# Changing a minibinder, one mutant at a time

The target is an HTH myb-type domain-containing protein from Glomus cerebriforme.

Target sequence: MRSKEILFREEDNVLIRKYMKEYGHRKNRFALISKLLDSKFNNKQISEHWRNSLNPELCHEEFGFYEKTIIDLLVPKYQKSDKIQWKFVIVEMKIYFEKLYSENKIKNYWYSKNRNNNTKDSKSKTKTVKRNAPYSKSRKQNVI

Starting binder: NVVEELKKFIEKLKKAIRKGIISPEEAAMMLKRFLEKFYDKNDLDEEEIDEAYDILIEFIIELKKEDKKEKQ

Predicted structure:
């Protein structure tokens, strides 16, 4: 079994984009599109692929200095316990920069930065303080 | 407290930007490091941390706008 067996091919992308134009307003759009693709992908796989790759509103530009700085502040702000509420990070990024960034793009920046600190071992999972500054020191999540 | 110290430091950075001693990007970097250093040395409560992040975010967005204006 290989992870590549789940890869979306461009012909799949063409169909998903087509069906999102026709059915994107429906609540069950991803389940419907899954059926239209003969269940080659389940609704979760299609939904994740759309939100992270296919949505034409996505900004694919590299993060600049201000985007990186704001992400470094927003992630700790929205960390609740050990879970980061990425949906709020995405919304605030859209408010500040008027661009939609995918969850995966923000995650890739965040975890790649921390991984390079040689903290991806047990240290990154042992956040002794609920939140911290944006780096490996412990952090506290903002909860209203 | 950290919020008052942060506000004082922000005013210092604004003055330095107006004098041309530092760029808005340099100010943003100094501010980010200020919070990291202060946070490591203190056991801050949740409200202080939340307010500090909000103040920091607001100022960074202001610096972005000022950086754009200086290019006119």
């Amino acid at each position: 079994m290989r992870s590549k067996e789940i890869l979306f091919r461009e012909e799949d992308n063409v169909l998903i984009r087509k069906y999102m134009k026709e059915y994107g307003h429906r609540k069950n759009r991803f389940a419907l599109i899954s059926k239209l693709l003969d269940s080659k992908f389940n609704n979760k796989q299609i939904s994740e692929h759309w939100r992270n790759s296919l949505n034409p509103e996505l900004c694919h530009e590299e993060f600049g200095f201000y985007e990186k700085t704001i992400i470094d502040l927003l992630v700790p702000k929205y960390q609740k316990s050990d879970k980061i509420q990425w949906k709020f990070v995405i919304v605030e990024m859209k408010i500040y920069f008027e661009k939609l960034y995918s969850e995966n793009k923000i995650k890739n920046y965040w975890y790649s930065k921390n991984r390079n600190n040689n903290t991806k071992d047990s240290k990154s999972k042992t956040k002794t303080v609920k939140r911290n500054a944006p780096y490996s020191k412990s952090r506290k999540q903002n909860v209203i | 407290n950290v919020v008052e110290e942060l506000k004082k430091f922000i005013e210092k950075l604004k003055k330095a930007i107006r004098k041309g001693i530092i760029s808005p990007e340099e100010a943003a970097m100094m501010l980010k490091r200020f919070l990291e250093k202060f946070y490591d040395k203190n056991d801050l409560d949740e409200e202080e941390i939340d307010e500090a992040y909000d103040i920091l975010i607001e100022f960074i967005i202001e610096l972005k706008k000022e950086d754009k204006k200086e290019k006119q």

All structures and binding outcomes here are computed predictions, not laboratory measurements.

## 1. I60V

What happens when Ile60, in the binder's third helix, shrinks to valine?

Result: The modelled interface improves greatly, and this mutant becomes the parent for subsequent changes. Like isoleucine, Val60 rests against the target's Thr69 and Ile70, but the binder shifts and its Lys32 also reaches Thr69. The smaller side chain may let the helices settle together better.

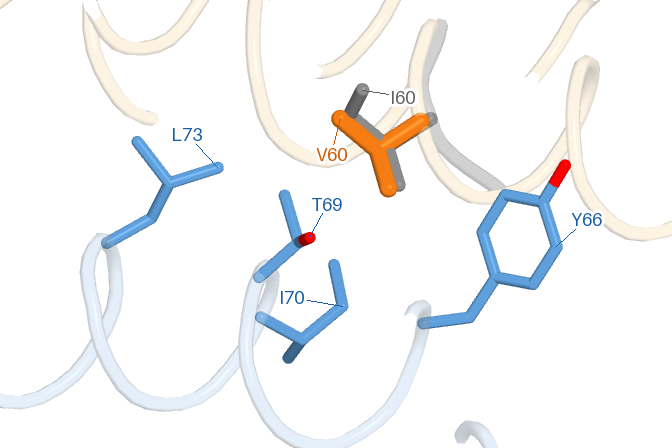
I60V, with the old side chain gray, the new one orange, and target residues Tyr66, Thr69, Ile70 and Leu73 blue. The close-ups each come from a single predicted structure, whose polar contacts are dashed; the description keeps to bonds found in a majority of the models.

## 2. P24R/Y53E

How does the binder fare with arginine in helix 2 and glutamate in helix 3?

Result: The predicted effect is negative, so the parent stays. Binder Glu53 forms a salt bridge with target Lys77 but gives up the tyrosine's packing against Leu73 and Pro76. Binder position 24 still only grazes target Tyr66. Losing the ring plausibly matters, though the whole binder also moves.

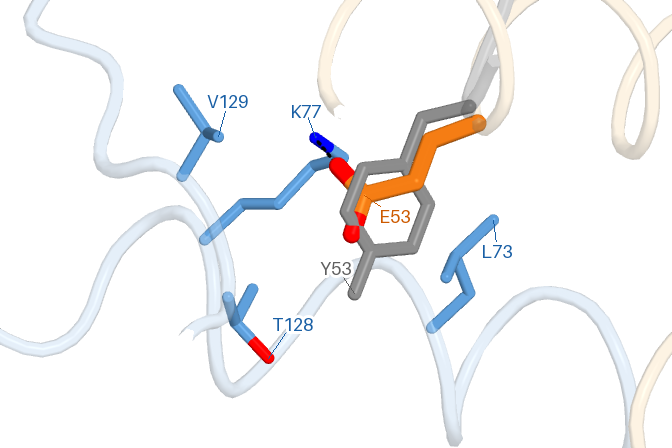
Y53E near target Leu73 and Lys77, with the old binder laid onto the new pose.

## 3. L56F/I57L

What if neighboring hydrophobic residues in binder helix 3 change shape?

Result: The pair is predicted to be very harmful and is dropped. In the parent, Leu56 meets target Leu73, while Ile57 meets target Leu73, Leu74 and Tyr96. The mutant cannot be placed reliably, suggesting that hydrophobicity alone is not enough here.

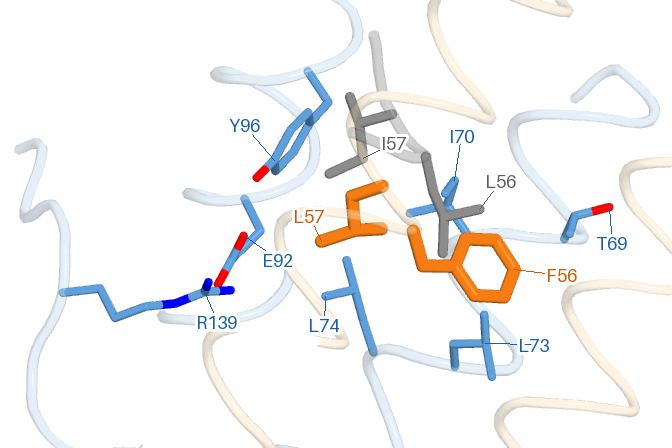
L56F/I57L, with target residues including Leu73, Leu74 and Tyr96.

## 4. Y53K/I57F

What do lysine at 53 and phenylalanine at 57 do in the same helix?

Result: The modelled interaction gets much weaker, and the parent is retained. No dependable bound arrangement emerges. Removing the binder's Tyr53 ring from target Leu73 and Pro76 could be responsible, as could forcing a rigid ring into Ile57's place.

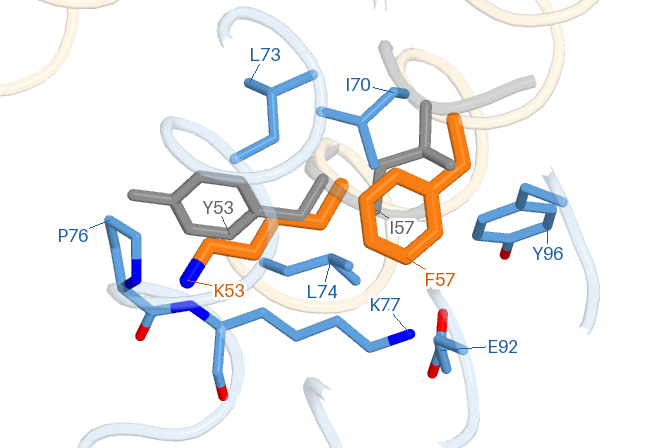
Y53K/I57F laid onto the parent's pose, near target Leu73, Pro76, Lys77 and Tyr96.

## 5. L63F

How does an aromatic ring late in binder helix 3 affect the prediction?

Result: The change is computed to be unfavorable and is not kept. Binder Phe63 packs against target Tyr66, which leucine hardly reached. However, the binder shifts, separating its Met29, Lys32 and Leu35 from target Phe65, Thr69 and Leu73, respectively. The local gain seems to cost more elsewhere.

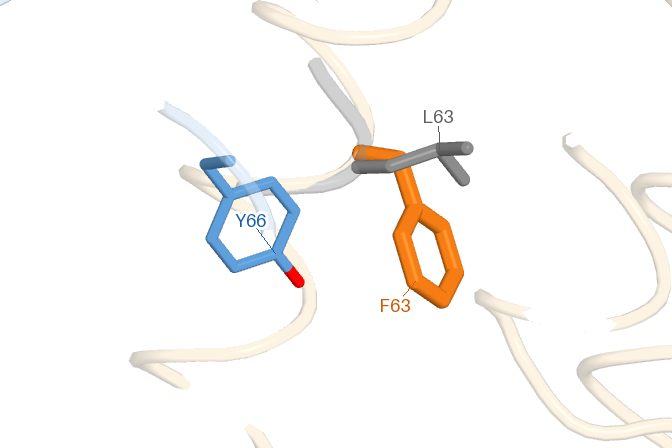
L63F beside target Tyr66.

## 6. P24R/I61V

What follows from pairing arginine at binder position 24 with a smaller residue at 61, in helix 3?

Result: The pair is predicted to be harmless but brings no gain, so the parent stays. Binder Val61 keeps target Tyr96 and loses Ile70, while a shift brings binder Val60 against target Tyr66, perhaps compensating. The binder's Arg24 remains marginal.

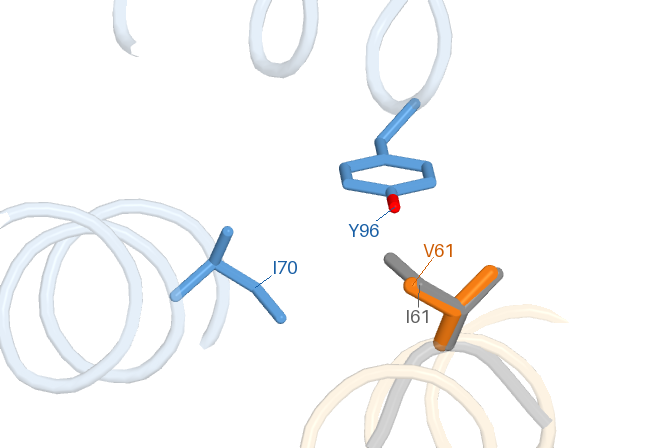
I61V near target Ile70 and Tyr96, with the old binder laid onto the new pose.

## 7. P24F/E25I

What if this stretch of binder helix 2 becomes more hydrophobic?

Result: The modelled interaction is essentially unchanged, and neither change is adopted. Binder Phe24 only brushes target Tyr66, as proline did. Binder Ile25 keeps the glutamate's contact with target Phe65 but loses Tyr66, so the added hydrophobic surface apparently finds little to cover.

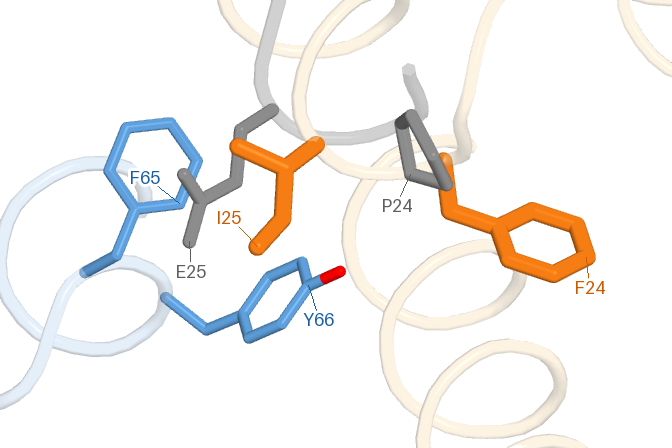
P24F/E25I beside target Phe65 and Tyr66.

## 8. E25N/E46R/I57R/D67N

How does the binder respond to two arginines and two asparagines across helices 2 and 3?

Result: The predicted effect is about neutral, leaving the parent in place. Binder Arg57 loses target Leu73 and Leu74 but still packs against Tyr96 and now hydrogen-bonds to it. Binder Arg46 gains hydrogen bonds to the target backbone at Pro76, Lys77 and Gln79, while both asparagines largely disengage. New polar contacts may offset lost packing in this shifted pose.

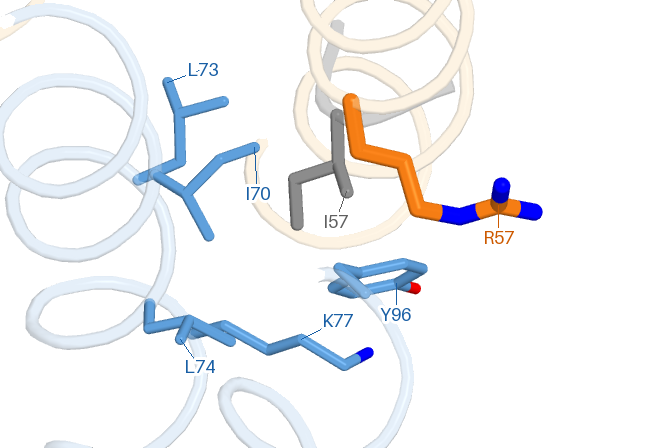
I57R among target Ile70, Leu73, Leu74, Lys77 and Tyr96.

## 9. I61R/K64Q

What happens when a positive charge in binder helix 3 moves from position 64 to 61?

Result: The modelled interface deteriorates sharply, and the mutant is discarded. Binder Arg61 keeps target Tyr96 but loses Ile70; binder Gln64 keeps target Tyr66 but loses Phe97. Valine at 61 also lost Ile70 without an overall penalty, so the relocated charge or the missing Phe97 contact is a likelier cause.

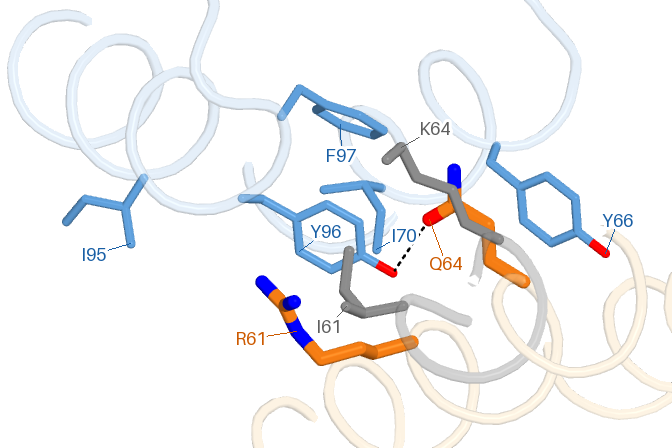
I61R/K64Q with target Tyr66, Ile70, Ile95, Tyr96 and Phe97.

## 10. L56K

What does lysine do in place of Leu56, in binder helix 3?

Result: The predicted effect is strongly negative, so leucine stays. The parent's Leu56 lies against target Leu73, whereas the mutant has no trustworthy pose. This single change suggests that a charged group is poorly suited to that nonpolar contact.

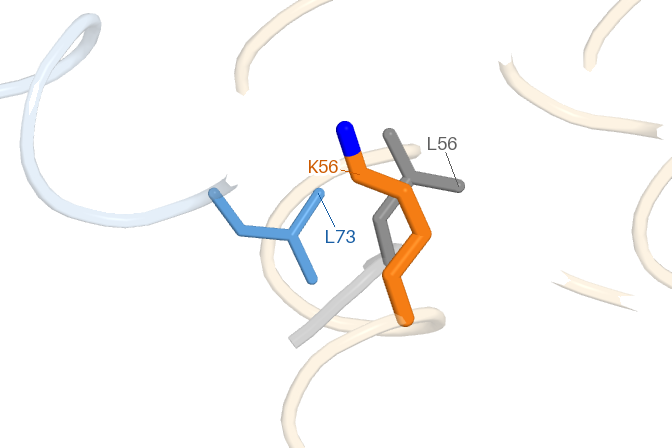
L56K beside target Leu73.

## 11. P24Y/K32D/Y53R/L63F

How do these changes across binder helices 2 and 3, including a charge reversal, play out?

Result: Together they are computed to be highly unfavorable, and none is kept. The binder's placement becomes uncertain. Its Lys32 had formed a salt bridge with target Asp72, which aspartate might repel. But the Tyr53 ring is also gone and L63F was unfavorable alone, so no single change can be blamed.

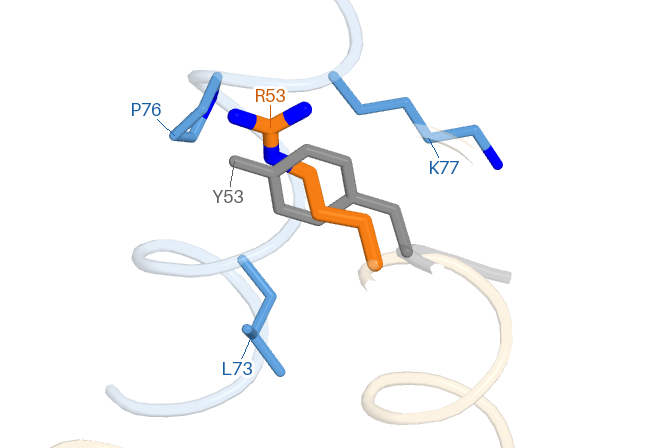
Y53R near target Leu73, Pro76 and Lys77.

## 12. M29Y/I57M

What if the binder takes tyrosine in helix 2 and methionine in helix 3?

Result: The modelled interaction becomes far weaker, and the parent stands. Its Met29 touches target Phe65, and its Ile57 sits against target Leu73, Leu74 and Tyr96. A bulky ring or a flexible, unbranched chain could disturb these fits, but without a credible pose the cause stays open.

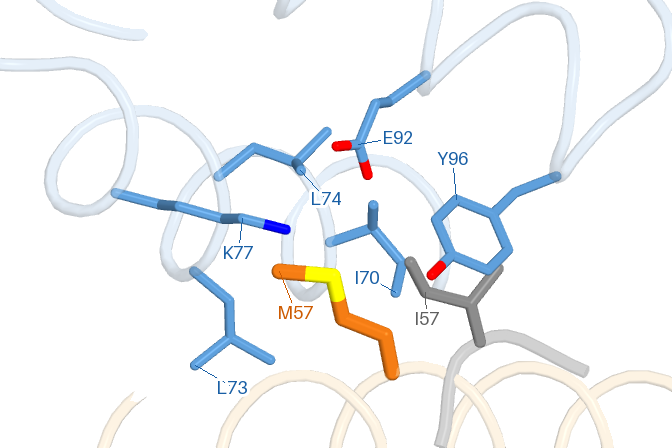
I57M with target residues including Leu73, Leu74 and Tyr96.

## 13. E25Q/K64R

What comes of conservative changes in binder helices 2 and 3?

Result: The predicted effect is positive, making this mutant the new parent. Binder Gln25 still meets target Phe65 and Tyr66, and binder Arg64 still meets Tyr66 and Phe97, while binder Leu35 leaves target Leu73. These contacts do not explain the gain, although a neutral amide or a flat guanidinium group may suit aromatic neighbors.

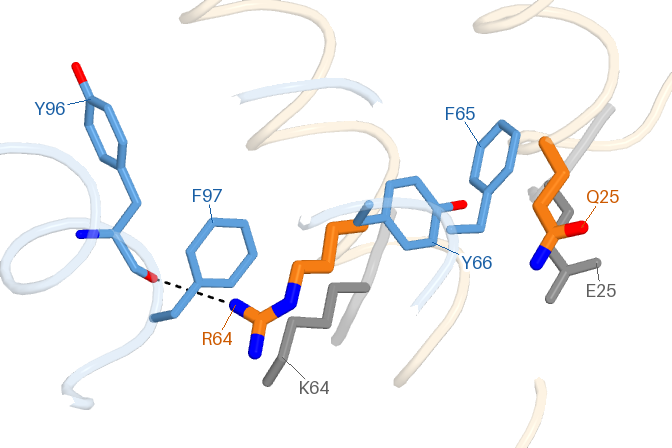
E25Q/K64R with target Phe65, Tyr66, Tyr96 and Phe97.

## 14. D54S/I61F/R64M/D67E

How does the new parent take four changes along helix 3?

Result: The modelled interface deteriorates, so all are dropped. Binder Ser54 replaces the salt bridge to target Lys77 with a hydrogen bond, and binder Phe61 keeps target Tyr96 but loses Ile70. The binder's Met64 and Glu67 preserve their predecessors' partners. Reduced charge pairing is one possible cause.

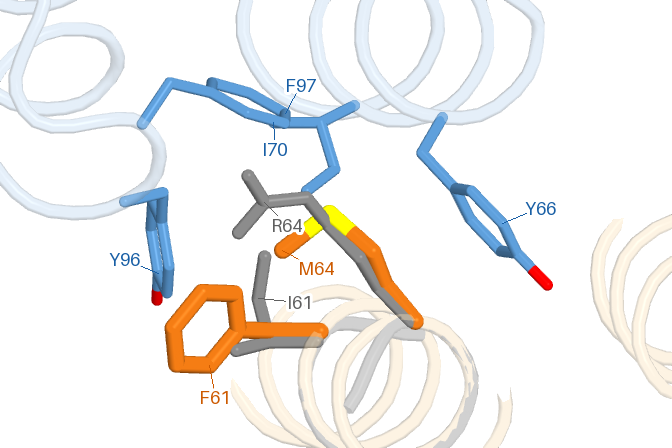
I61F/R64M with target Tyr66, Ile70, Tyr96 and Phe97.

## 15. Q25G/L56K

What if glycine in binder helix 2 accompanies lysine at 56?

Result: This combination is predicted to be very harmful and is set aside. Binder Gly25 scarcely reaches target Phe65 and Tyr66, and binder Met29 loses Phe65. The binder's Lys56 does touch target Leu73 here, but its poor showing alone suggests that it contributes to the decline.

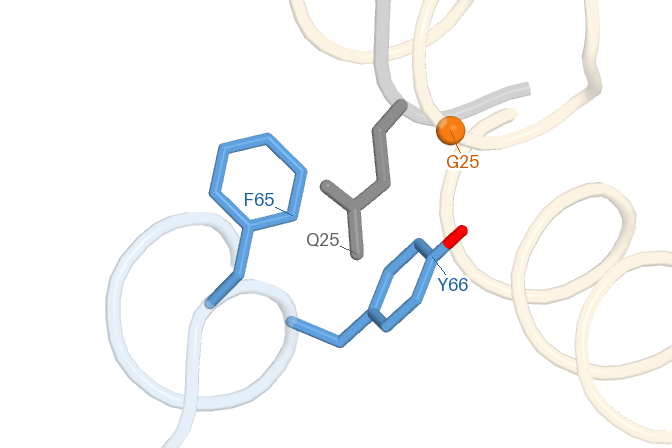
Q25G beside target Phe65 and Tyr66.

## 16. M29E/R33E/E36D/Y39L

What happens when these changes make binder helix 2 more acidic?

Result: The modelled interaction gets stronger, and the mutant takes over as parent. Binder Glu29 lies against target Phe65 as methionine did, and the other changed positions make no lasting target contact before or after. Direct contacts leave the gain unexplained; longer-range attraction to this lysine-rich target is a possibility.

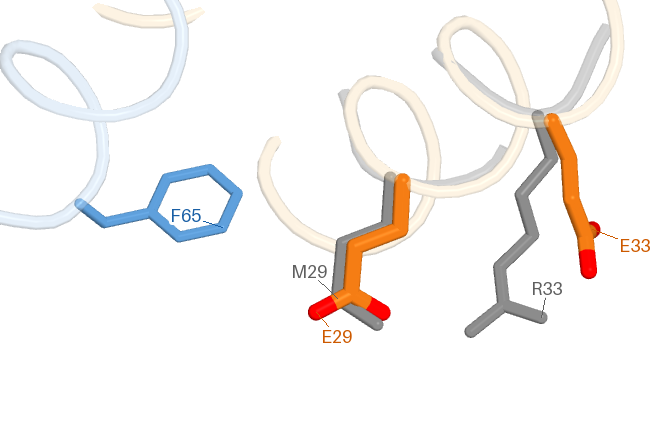
M29E/R33E with target Phe65.

## 17. Q25R/E46L/E58V/V60I

How does arginine in binder helix 2 combine with a more hydrophobic helix 3?

Result: The set is computed to be unfavorable, and the parent is kept. Binder Arg25 loses target Tyr66, while binder Leu46 and Val58 have no steady partner. Binder Ile60 retains target Thr69 and Ile70, but the binder's Lys32, Tyr53 and Ile57 lose target Thr69, Lys77 and Leu74, respectively. Reversing I60V probably contributes, though it is not isolated here.

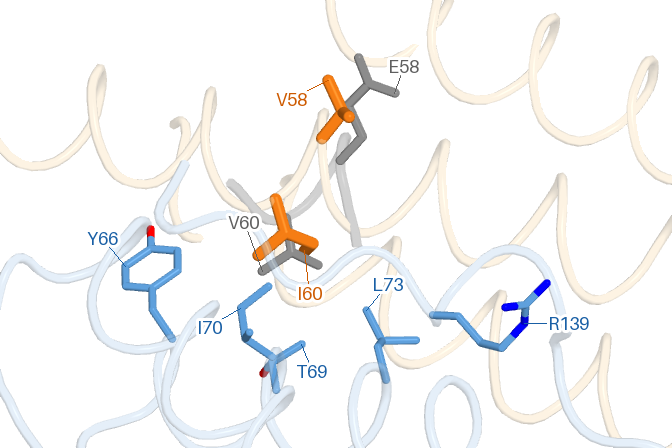
E58V/V60I with target residues including Thr69, Ile70 and Leu73.

## The resulting design

The best design is mutant 16, which carries E25Q/M29E/R33E/E36D/Y39L/I60V/K64R. Its interface is confidently modelled and predicted to be much better than the starting one.

Final binder: NVVEELKKFIEKLKKAIRKGIISPQEAAEMLKEFLDKFLDKNDLDEEEIDEAYDILIEFVIELRKEDKKEKQ

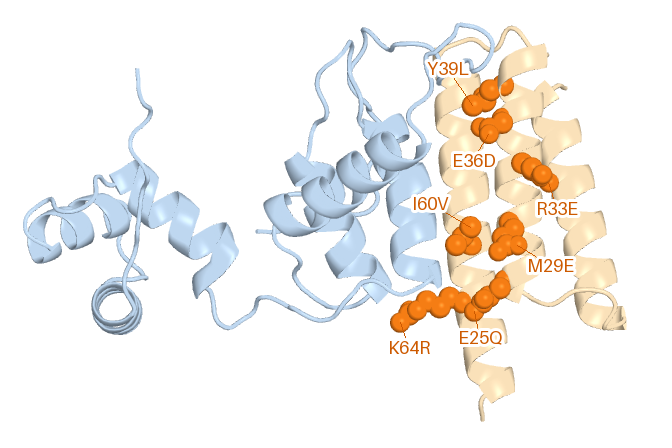
The final complex, with the target pale blue, the binder pale orange and side chains that differ from the start as orange spheres.

## What this target wants from a binder

The predictions favor a largely hydrophobic face on binder helix 3. Tyr53 covers target Leu73 and Pro76, Leu56 meets target Leu73, and Ile57 and Ile61 meet target Tyr96. The clearest preference is for valine over isoleucine at 60, against target Thr69 and Ile70.

Around this core, the favored design sets Gln25, Glu29 and Arg64 against the target's aromatic Phe65, Tyr66 and Phe97, although those changes helped only as parts of groups. Binder Lys32 and Asp54 form salt bridges with target Asp72 and Lys77, and binder Asp67 hydrogen-bonds to target Tyr66.

On the binder, the predictions disfavor lysine at 56 and phenylalanine at 63. Combined changes also suggest caution about removing Tyr53, reversing the charge at 32 or enlarging residue 61. Replacing Ile57 is risky too: mutants with leucine, phenylalanine or methionine there fare far worse in the predictions, and only the one with arginine, which gains hydrogen bonds, holds level.